Engineer: The target is flagellar hook-basal body complex protein FliE, from Planctomycetota: MIDGIGGLGALRGPATPGLAPKTAPVEGERSFKEILQDSIKDVDHLQKEADQVLEKYTKGEASQDQVMVAFKKAQIAFEAMMQIRNKLVDAFEEIQRMRI

The starting antibody Fv, with heavy (HC) and light (LC) chains each numbered sequentially, is: VH: QVQLTESGPGLVAPSQSLSITCTVSGFSLTSYDVHWVRQPPGKGLEWLVVILDDGSTYYNSALKSRLSISKDNSKSQVFLKMNSLQTDDTAMYYCARLIPGVYWGQGTTLTVSS VL: DIELTQSPATLSVTPGDSVSLSCRASQSILMVLHWYQQKSHESPRLLIKYAFQQMSGIPSRFSGSGSGTDFTLSINSVETEDFGMYFCQQIIEYPSTFGGGTKLEIK

This is the structural model for those sequences.
Amino acid sequence: MIDGIGGLGALRGPATPGLAPKTAPVEGERSFKEILQDSIKDVDHLQKEADQVLEKYTKGEASQDQVMVAFKKAQIAFEAMMQIRNKLVDAFEEIQRMRI
Amino acid sequence: QVQLTESGPGLVAPSQSLSITCTVSGFSLTSYDVHWVRQPPGKGLEWLVVILDDGSTYYNSALKSRLSISKDNSKSQVFLKMNSLQTDDTAMYYCARLIPGVYWGQGTTLTVSS
Amino acid sequence: DIELTQSPATLSVTPGDSVSLSCRASQSILMVLHWYQQKSHESPRLLIKYAFQQMSGIPSRFSGSGSGTDFTLSINSVETEDFGMYFCQQIIEYPSTFGGGTKLEIK
């Protein structure tokens, strides 16, 4: 029923095949902004975890391996977030070039 | 919101002692460590000392004999003292929280001059 | 004490150049390294924490990499506002230490 068009057919009337709503997100799709915001929250969470493990390490309550695992998780999340952000910037720059 | 603010005497004569206060807000000194860092004019950054949440202290090895640090948890204040000041102790003095998060005060200038 | 050695001591570049600043530790500091920028007559500004974490409000042209003993701060396409001093700091153990700094200056 939801065929990339979004919405339930009975309540919206028949979807027009091939003429899905222009560029607006279909209900159930996440916007690029929402994806970026979620990635920022993931990075924040993992950075806080890494801070906590580092505090334990300085008190002799965590191992070197535990610190490295926590920081590597945070690094991977940060790099993923940066890729999302960079794709957004590239999209804006492409639009600017097209408008000239 | 986390803030740290330094206050000190500004100008001190050689051989006297420095006393600088760091007042913190937005966090408890019973849960976070506070560091002191200085920077002489035109020179690099020098870490001085930390006081931990539990009151334990660690000092810059070269300055250990002249430094002391204490705090008053109920007043949210950290106190840096340095004895036998010389002109090369002239610097900007900062307090900071470095784990978790990185927050620096604006710094206070100390000039050691006759 | 962990010694941090920054190189080069001075980088002379033209705006638009891309550069790399090195910080080397005398023993492993894992990823527990901060990078600061300091412009004339200003307080130090944190750019990168924990080797890679670019701080909010820092331009995307700044990036950090490395772990263990070898760390790099990269600036893609230097702008005129980037000239100044850059310092690294380890906080994995006490005493904490700073590198001697790298001066980024206009050619």

Analyst: All structures and binding outcomes here are computed predictions, not measurements.

Engineer: What does the first trial, LC Y50A/F52L, do?

Analyst: LC Y50 hydrogen-bonds to target D51 and touches L54 and F71, while LC F52 covers target A74, Q75 and F78. Predicted affinity is far lower, and no reliable pose emerges. Losing aromatic surface may be responsible, but the swaps aren't separated.

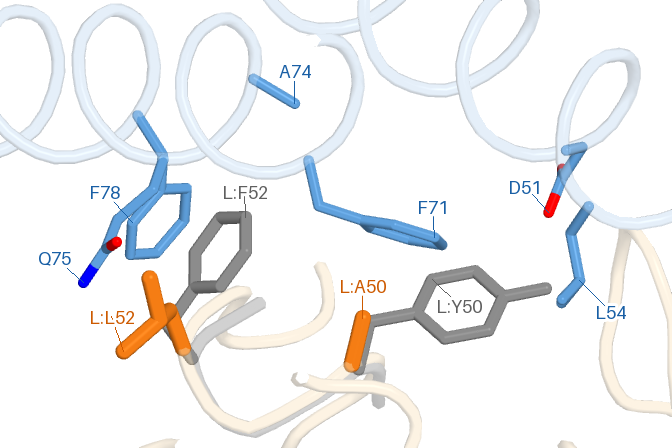
LC Y50A/F52L is overlaid on the parent's pose, with old side chains gray, new ones orange, and target D51, F71 and F78 among the residues in blue. Dashes in these pictures mark polar contacts in a single prediction; the text follows the consensus of the predictions, so the two can differ.

Engineer: And HC P100L?

Analyst: The proline rests against target D51. Predicted affinity is higher, so this becomes the parent. Leucine keeps that contact and reaches target Q52 and E55, probably covering more of the helix, although HC I99 loses target L54.

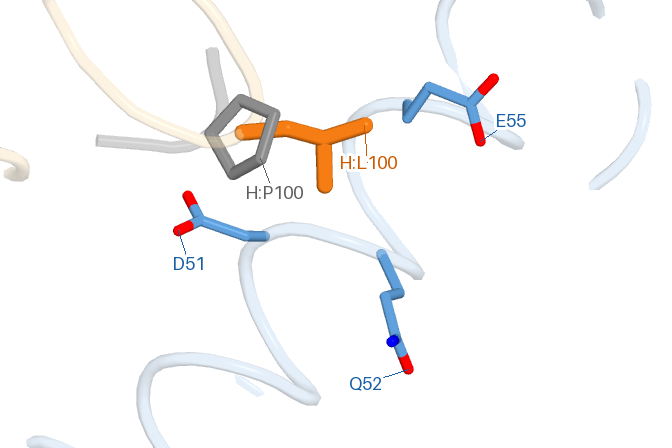
HC P100L is shown with target D51, Q52 and E55.

Engineer: What about LC Y94F?

Analyst: The tyrosine only grazes target T58. Predicted affinity is about the same, and the parent stays. Phenylalanine sits more fully against T58, but the hydroxyl seems to matter little.

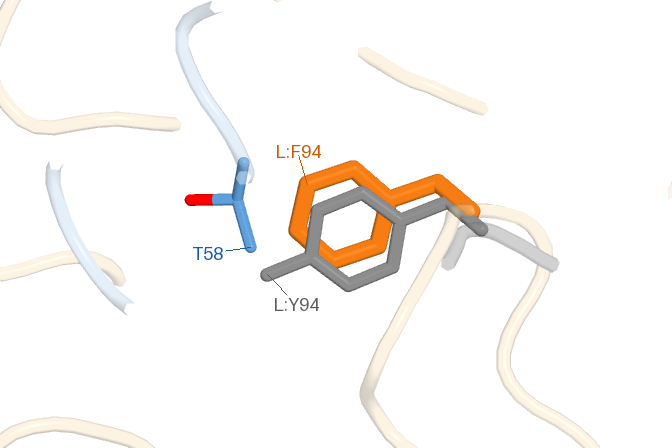
LC Y94F appears beside target T58.

Engineer: How does LC Y50Q/Q53F fare?

Analyst: LC Y50 bonds to target D51 and touches L54 and F71; LC Q53 meets target Q47. The pair gives higher predicted affinity and is carried forward. LC Q50 keeps the hydrogen bond and the F71 contact, while LC F53 spreads over target V43, Q47, A74 and F78. The HC L100 backbone also bonds to target D51. Covering that largely nonpolar patch plausibly helps, though neither swap can be credited alone.

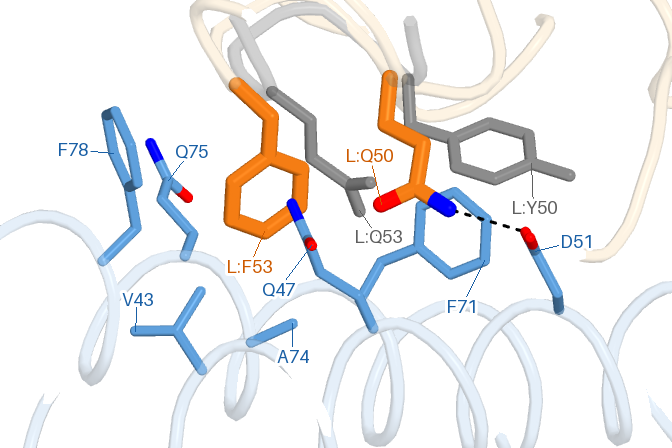
LC Y50Q/Q53F is shown with target V43, Q47, D51, F71, A74 and F78.

Engineer: What happens with HC I99D?

Analyst: In this parent, the isoleucine lies against target D51. Predicted affinity is much lower. Aspartate finds no lasting contact, the pose shifts, and HC L100 loses its backbone bond. Repulsion from the acidic D51 is a likely cause.

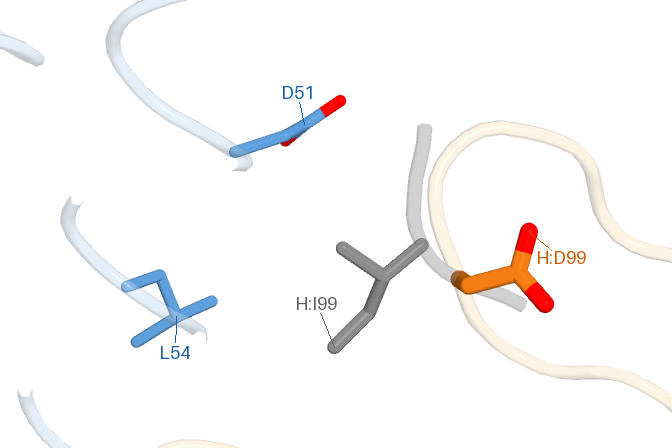
HC I99D appears with target D51 and L54.

Engineer: And LC L30Y?

Analyst: The leucine touches target Q64, V67 and M68. Predicted affinity comes out lower. Tyrosine hydrogen-bonds to Q64 and keeps M68 but leaves V67, and HC L100 loses its bond to target D51. The ring may be too bulky to settle here.

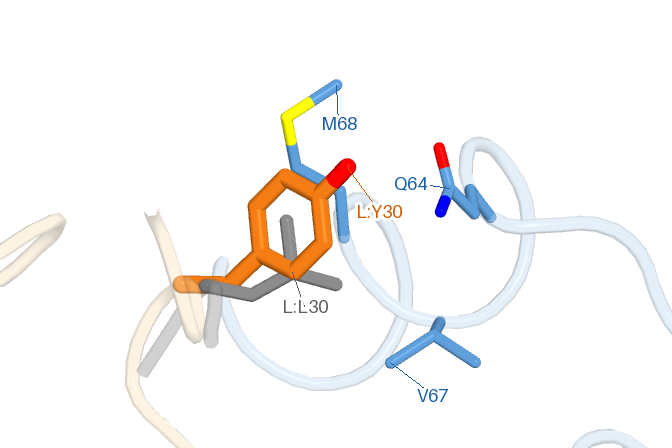
LC L30Y is shown with target Q64, V67 and M68.

Engineer: What does LC L30V give?

Analyst: It replaces the same leucine on target Q64, V67 and M68, and predicted affinity is essentially unchanged. Valine keeps those contacts, so a shorter aliphatic side chain appears sufficient. The parent retains leucine.

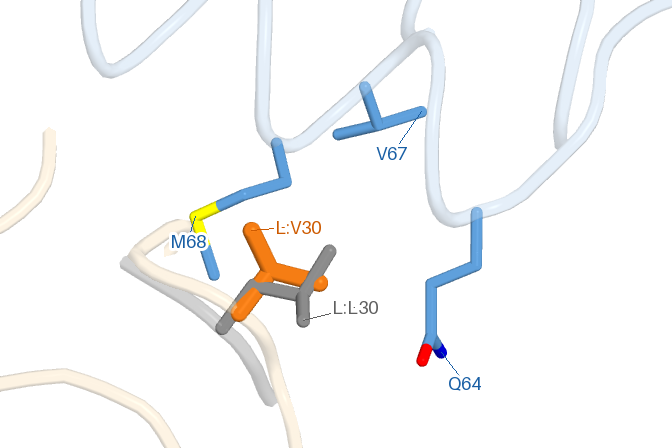
LC L30V appears with target Q64, V67 and M68.

Engineer: And LC L30H?

Analyst: Compared with leucine on that same patch, predicted affinity is lower. Like tyrosine, histidine bonds to target Q64, touches M68 and loses V67. A new hydrogen bond apparently doesn't pay for fitting a rigid ring here.

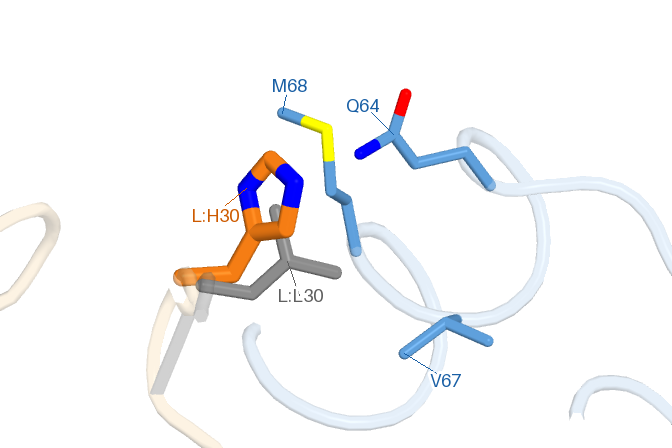
LC L30H is drawn with target Q64, V67 and M68.

Engineer: How about HC L100K?

Analyst: The leucine contacts target D51 and bonds to it through the backbone. Predicted affinity holds about level, so leucine stays. Lysine still touches D51 and forms a salt bridge with target E55, but the backbone bond disappears. The gains and losses may cancel.

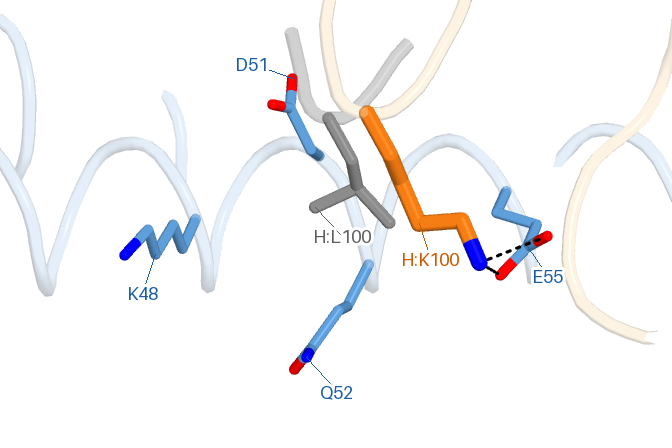
HC L100K is shown with target K48, D51, Q52 and E55.

Engineer: What comes of LC L30S?

Analyst: Again the leucine starts on target Q64, V67 and M68. Predicted affinity barely moves, and the parent stands. Serine keeps only Q64, while LC S28 bonds to Q64 and LC M31 picks up target M68 and Q75. Neighbours may compensate. Since serine also loses V67, ring bulk better explains the tyrosine and histidine results.

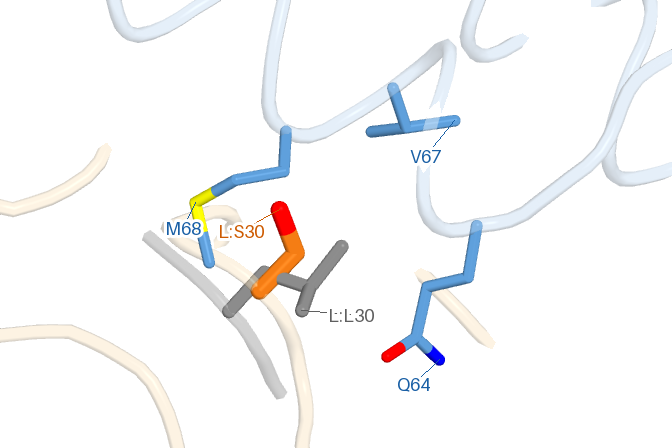
LC L30S appears with target Q64, V67 and M68.

Engineer: What does LC F52L do alone?

Analyst: Here the phenylalanine lies on target Q75 and F78. Predicted affinity is similar, and the swap isn't kept. Leucine reaches both residues, so it seems an adequate substitute in this parent.

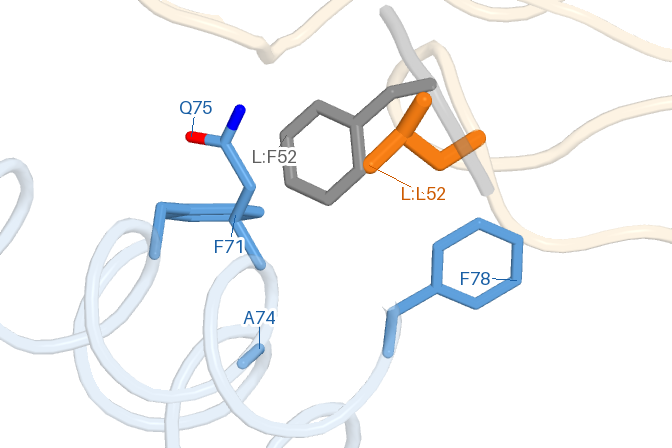
LC F52L is shown with target F71, A74, Q75 and F78.

Engineer: And LC F52T/F53L?

Analyst: LC F52 touches target Q75 and F78, and LC F53 covers target V43, Q47, A74 and F78. This trial has lower predicted affinity. Threonine only brushes its partners, and leucine loses V43 while gaining Q75. Thinner nonpolar coverage is the likely cost, though each swap's share is unknown.

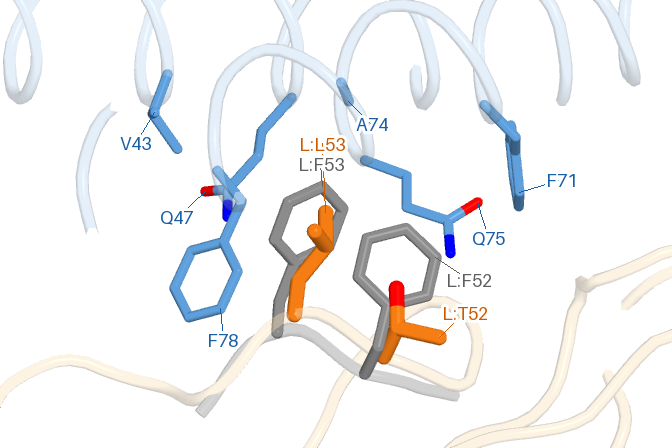
LC F52T/F53L appears with target V43, Q47, A74, Q75 and F78.

Engineer: What about LC I92W?

Analyst: The isoleucine sits against target Y57. Predicted affinity is far lower. There is no dependable pose to read contacts from, but tryptophan may simply be too large for the space.

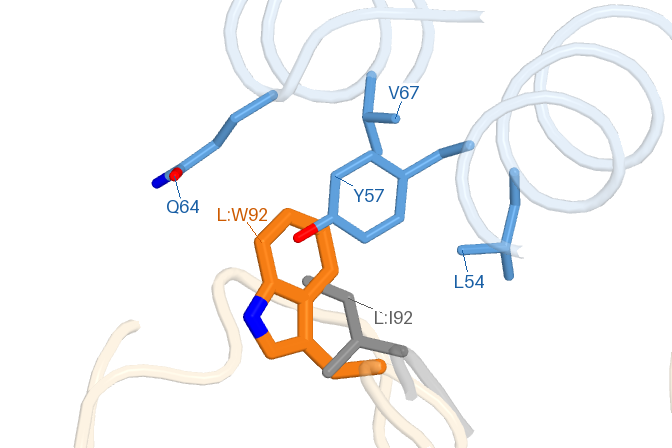
LC I92W is shown with target L54, Y57, Q64 and V67.

Engineer: How does LC Q50W turn out?

Analyst: The glutamine hydrogen-bonds to target D51 and touches F71. Predicted affinity is higher, making this the parent. Tryptophan gives up the bond but lies across target Q47, A50, D51 and F71, and LC K49 gains a hydrogen bond to Q47. Broad packing seems worth more here than the polar link it replaces.

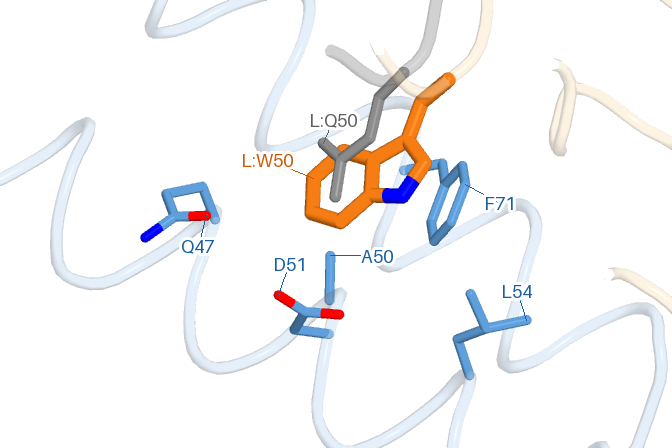
LC Q50W appears with target Q47, A50, D51, L54 and F71.

Engineer: What does LC F52L do in this parent?

Analyst: The phenylalanine now touches target A74 as well as Q75 and F78. This time predicted affinity is lower. Leucine misses A74, which LC F53 takes over, and LC K49 loses its bond to target Q47. LC M31 and I91 also lose target M68 and L54, respectively. With LC W50 nearby, the ring may help seat the whole loop, so a swap tolerated in one parent can be costly in another.

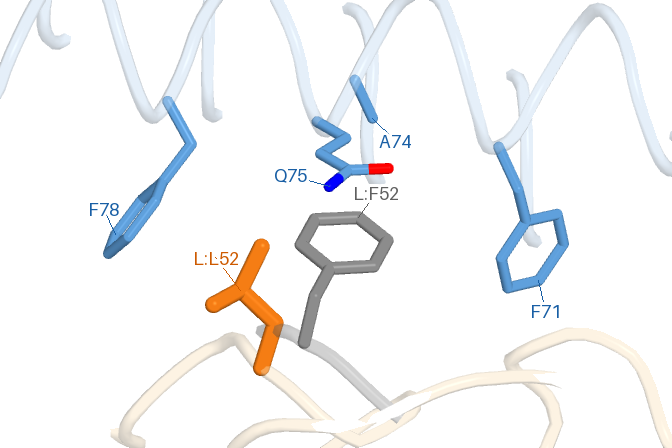
LC F52L is drawn with target F71, A74, Q75 and F78.

Engineer: And HC S31R?

Analyst: The serine has no persistent contact with the target. Predicted affinity stays about the same, so serine remains. Arginine just skims target E55, probably too loosely for the opposite charges to matter.

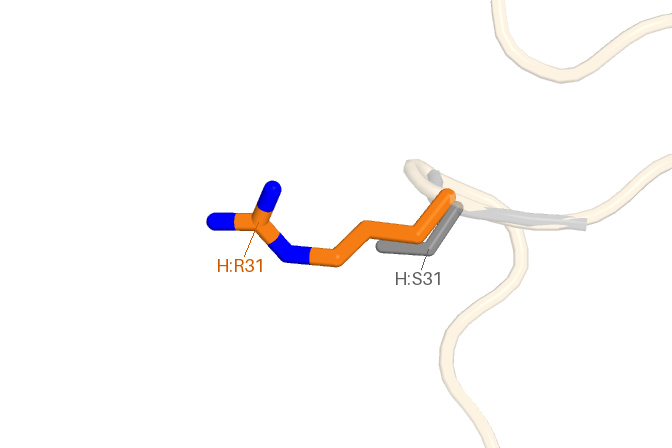
HC S31R is shown with no target residue near enough to draw.

Engineer: What happens with LC K49L/F52G?

Analyst: LC K49, a framework residue, hydrogen-bonds to target Q47 and forms a salt bridge with D51. LC F52 covers target A74, Q75 and F78. Predicted affinity is much lower, with no trustworthy pose. The lost charge, the lost ring and glycine's flexibility could each contribute.

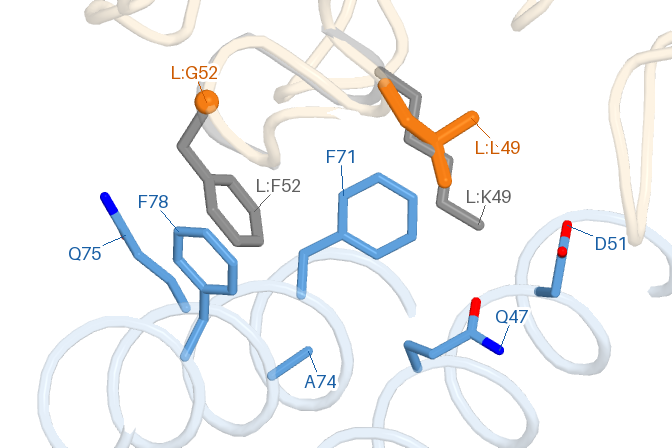
LC K49L/F52G is overlaid on the parent's pose with target Q47, D51, A74, Q75 and F78.

Engineer: Which design is best overall?

Analyst: The one carrying HC P100L and LC Y50W/Q53F relative to the start. Its predicted affinity is far higher, and its interface is modelled with moderate confidence. Its sequence is: VH: QVQLTESGPGLVAPSQSLSITCTVSGFSLTSYDVHWVRQPPGKGLEWLVVILDDGSTYYNSALKSRLSISKDNSKSQVFLKMNSLQTDDTAMYYCARLILGVYWGQGTTLTVSS VL: DIELTQSPATLSVTPGDSVSLSCRASQSILMVLHWYQQKSHESPRLLIKWAFFQMSGIPSRFSGSGSGTDFTLSINSVETEDFGMYFCQQIIEYPSTFGGGTKLEIK

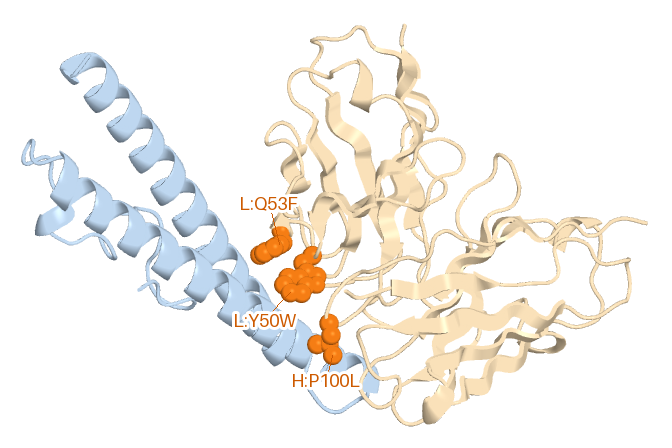
The final complex shows the target in pale blue, the binder in pale orange, and the side chains from HC P100L and LC Y50W/Q53F as orange spheres.

Engineer: What does this target want from a binder?

Analyst: The predictions favor an aromatic cluster in the second LC binding loop: LC W50 over target Q47, A50, D51 and F71, with LC F52 and F53 covering the patch around target V43, A74 and F78. Around target D51 and E55, they favor HC I99 and L100, with lysine tolerated at HC 100. Backbone bonds from HC L100 and G101 and the LC K49 salt bridge meet D51's charge, though that lysine's contribution isn't isolated. Elsewhere, the model pairs HC D53 with target K59 and favors keeping LC I92 on target Y57, while LC 30 accepts leucine, valine or serine.

The predictions argue against aspartate at HC 99, aromatic rings at LC 30, tryptophan at LC 92, and shrinking the aromatic cluster. An added hydrogen bond or salt bridge doesn't by itself mean higher predicted affinity.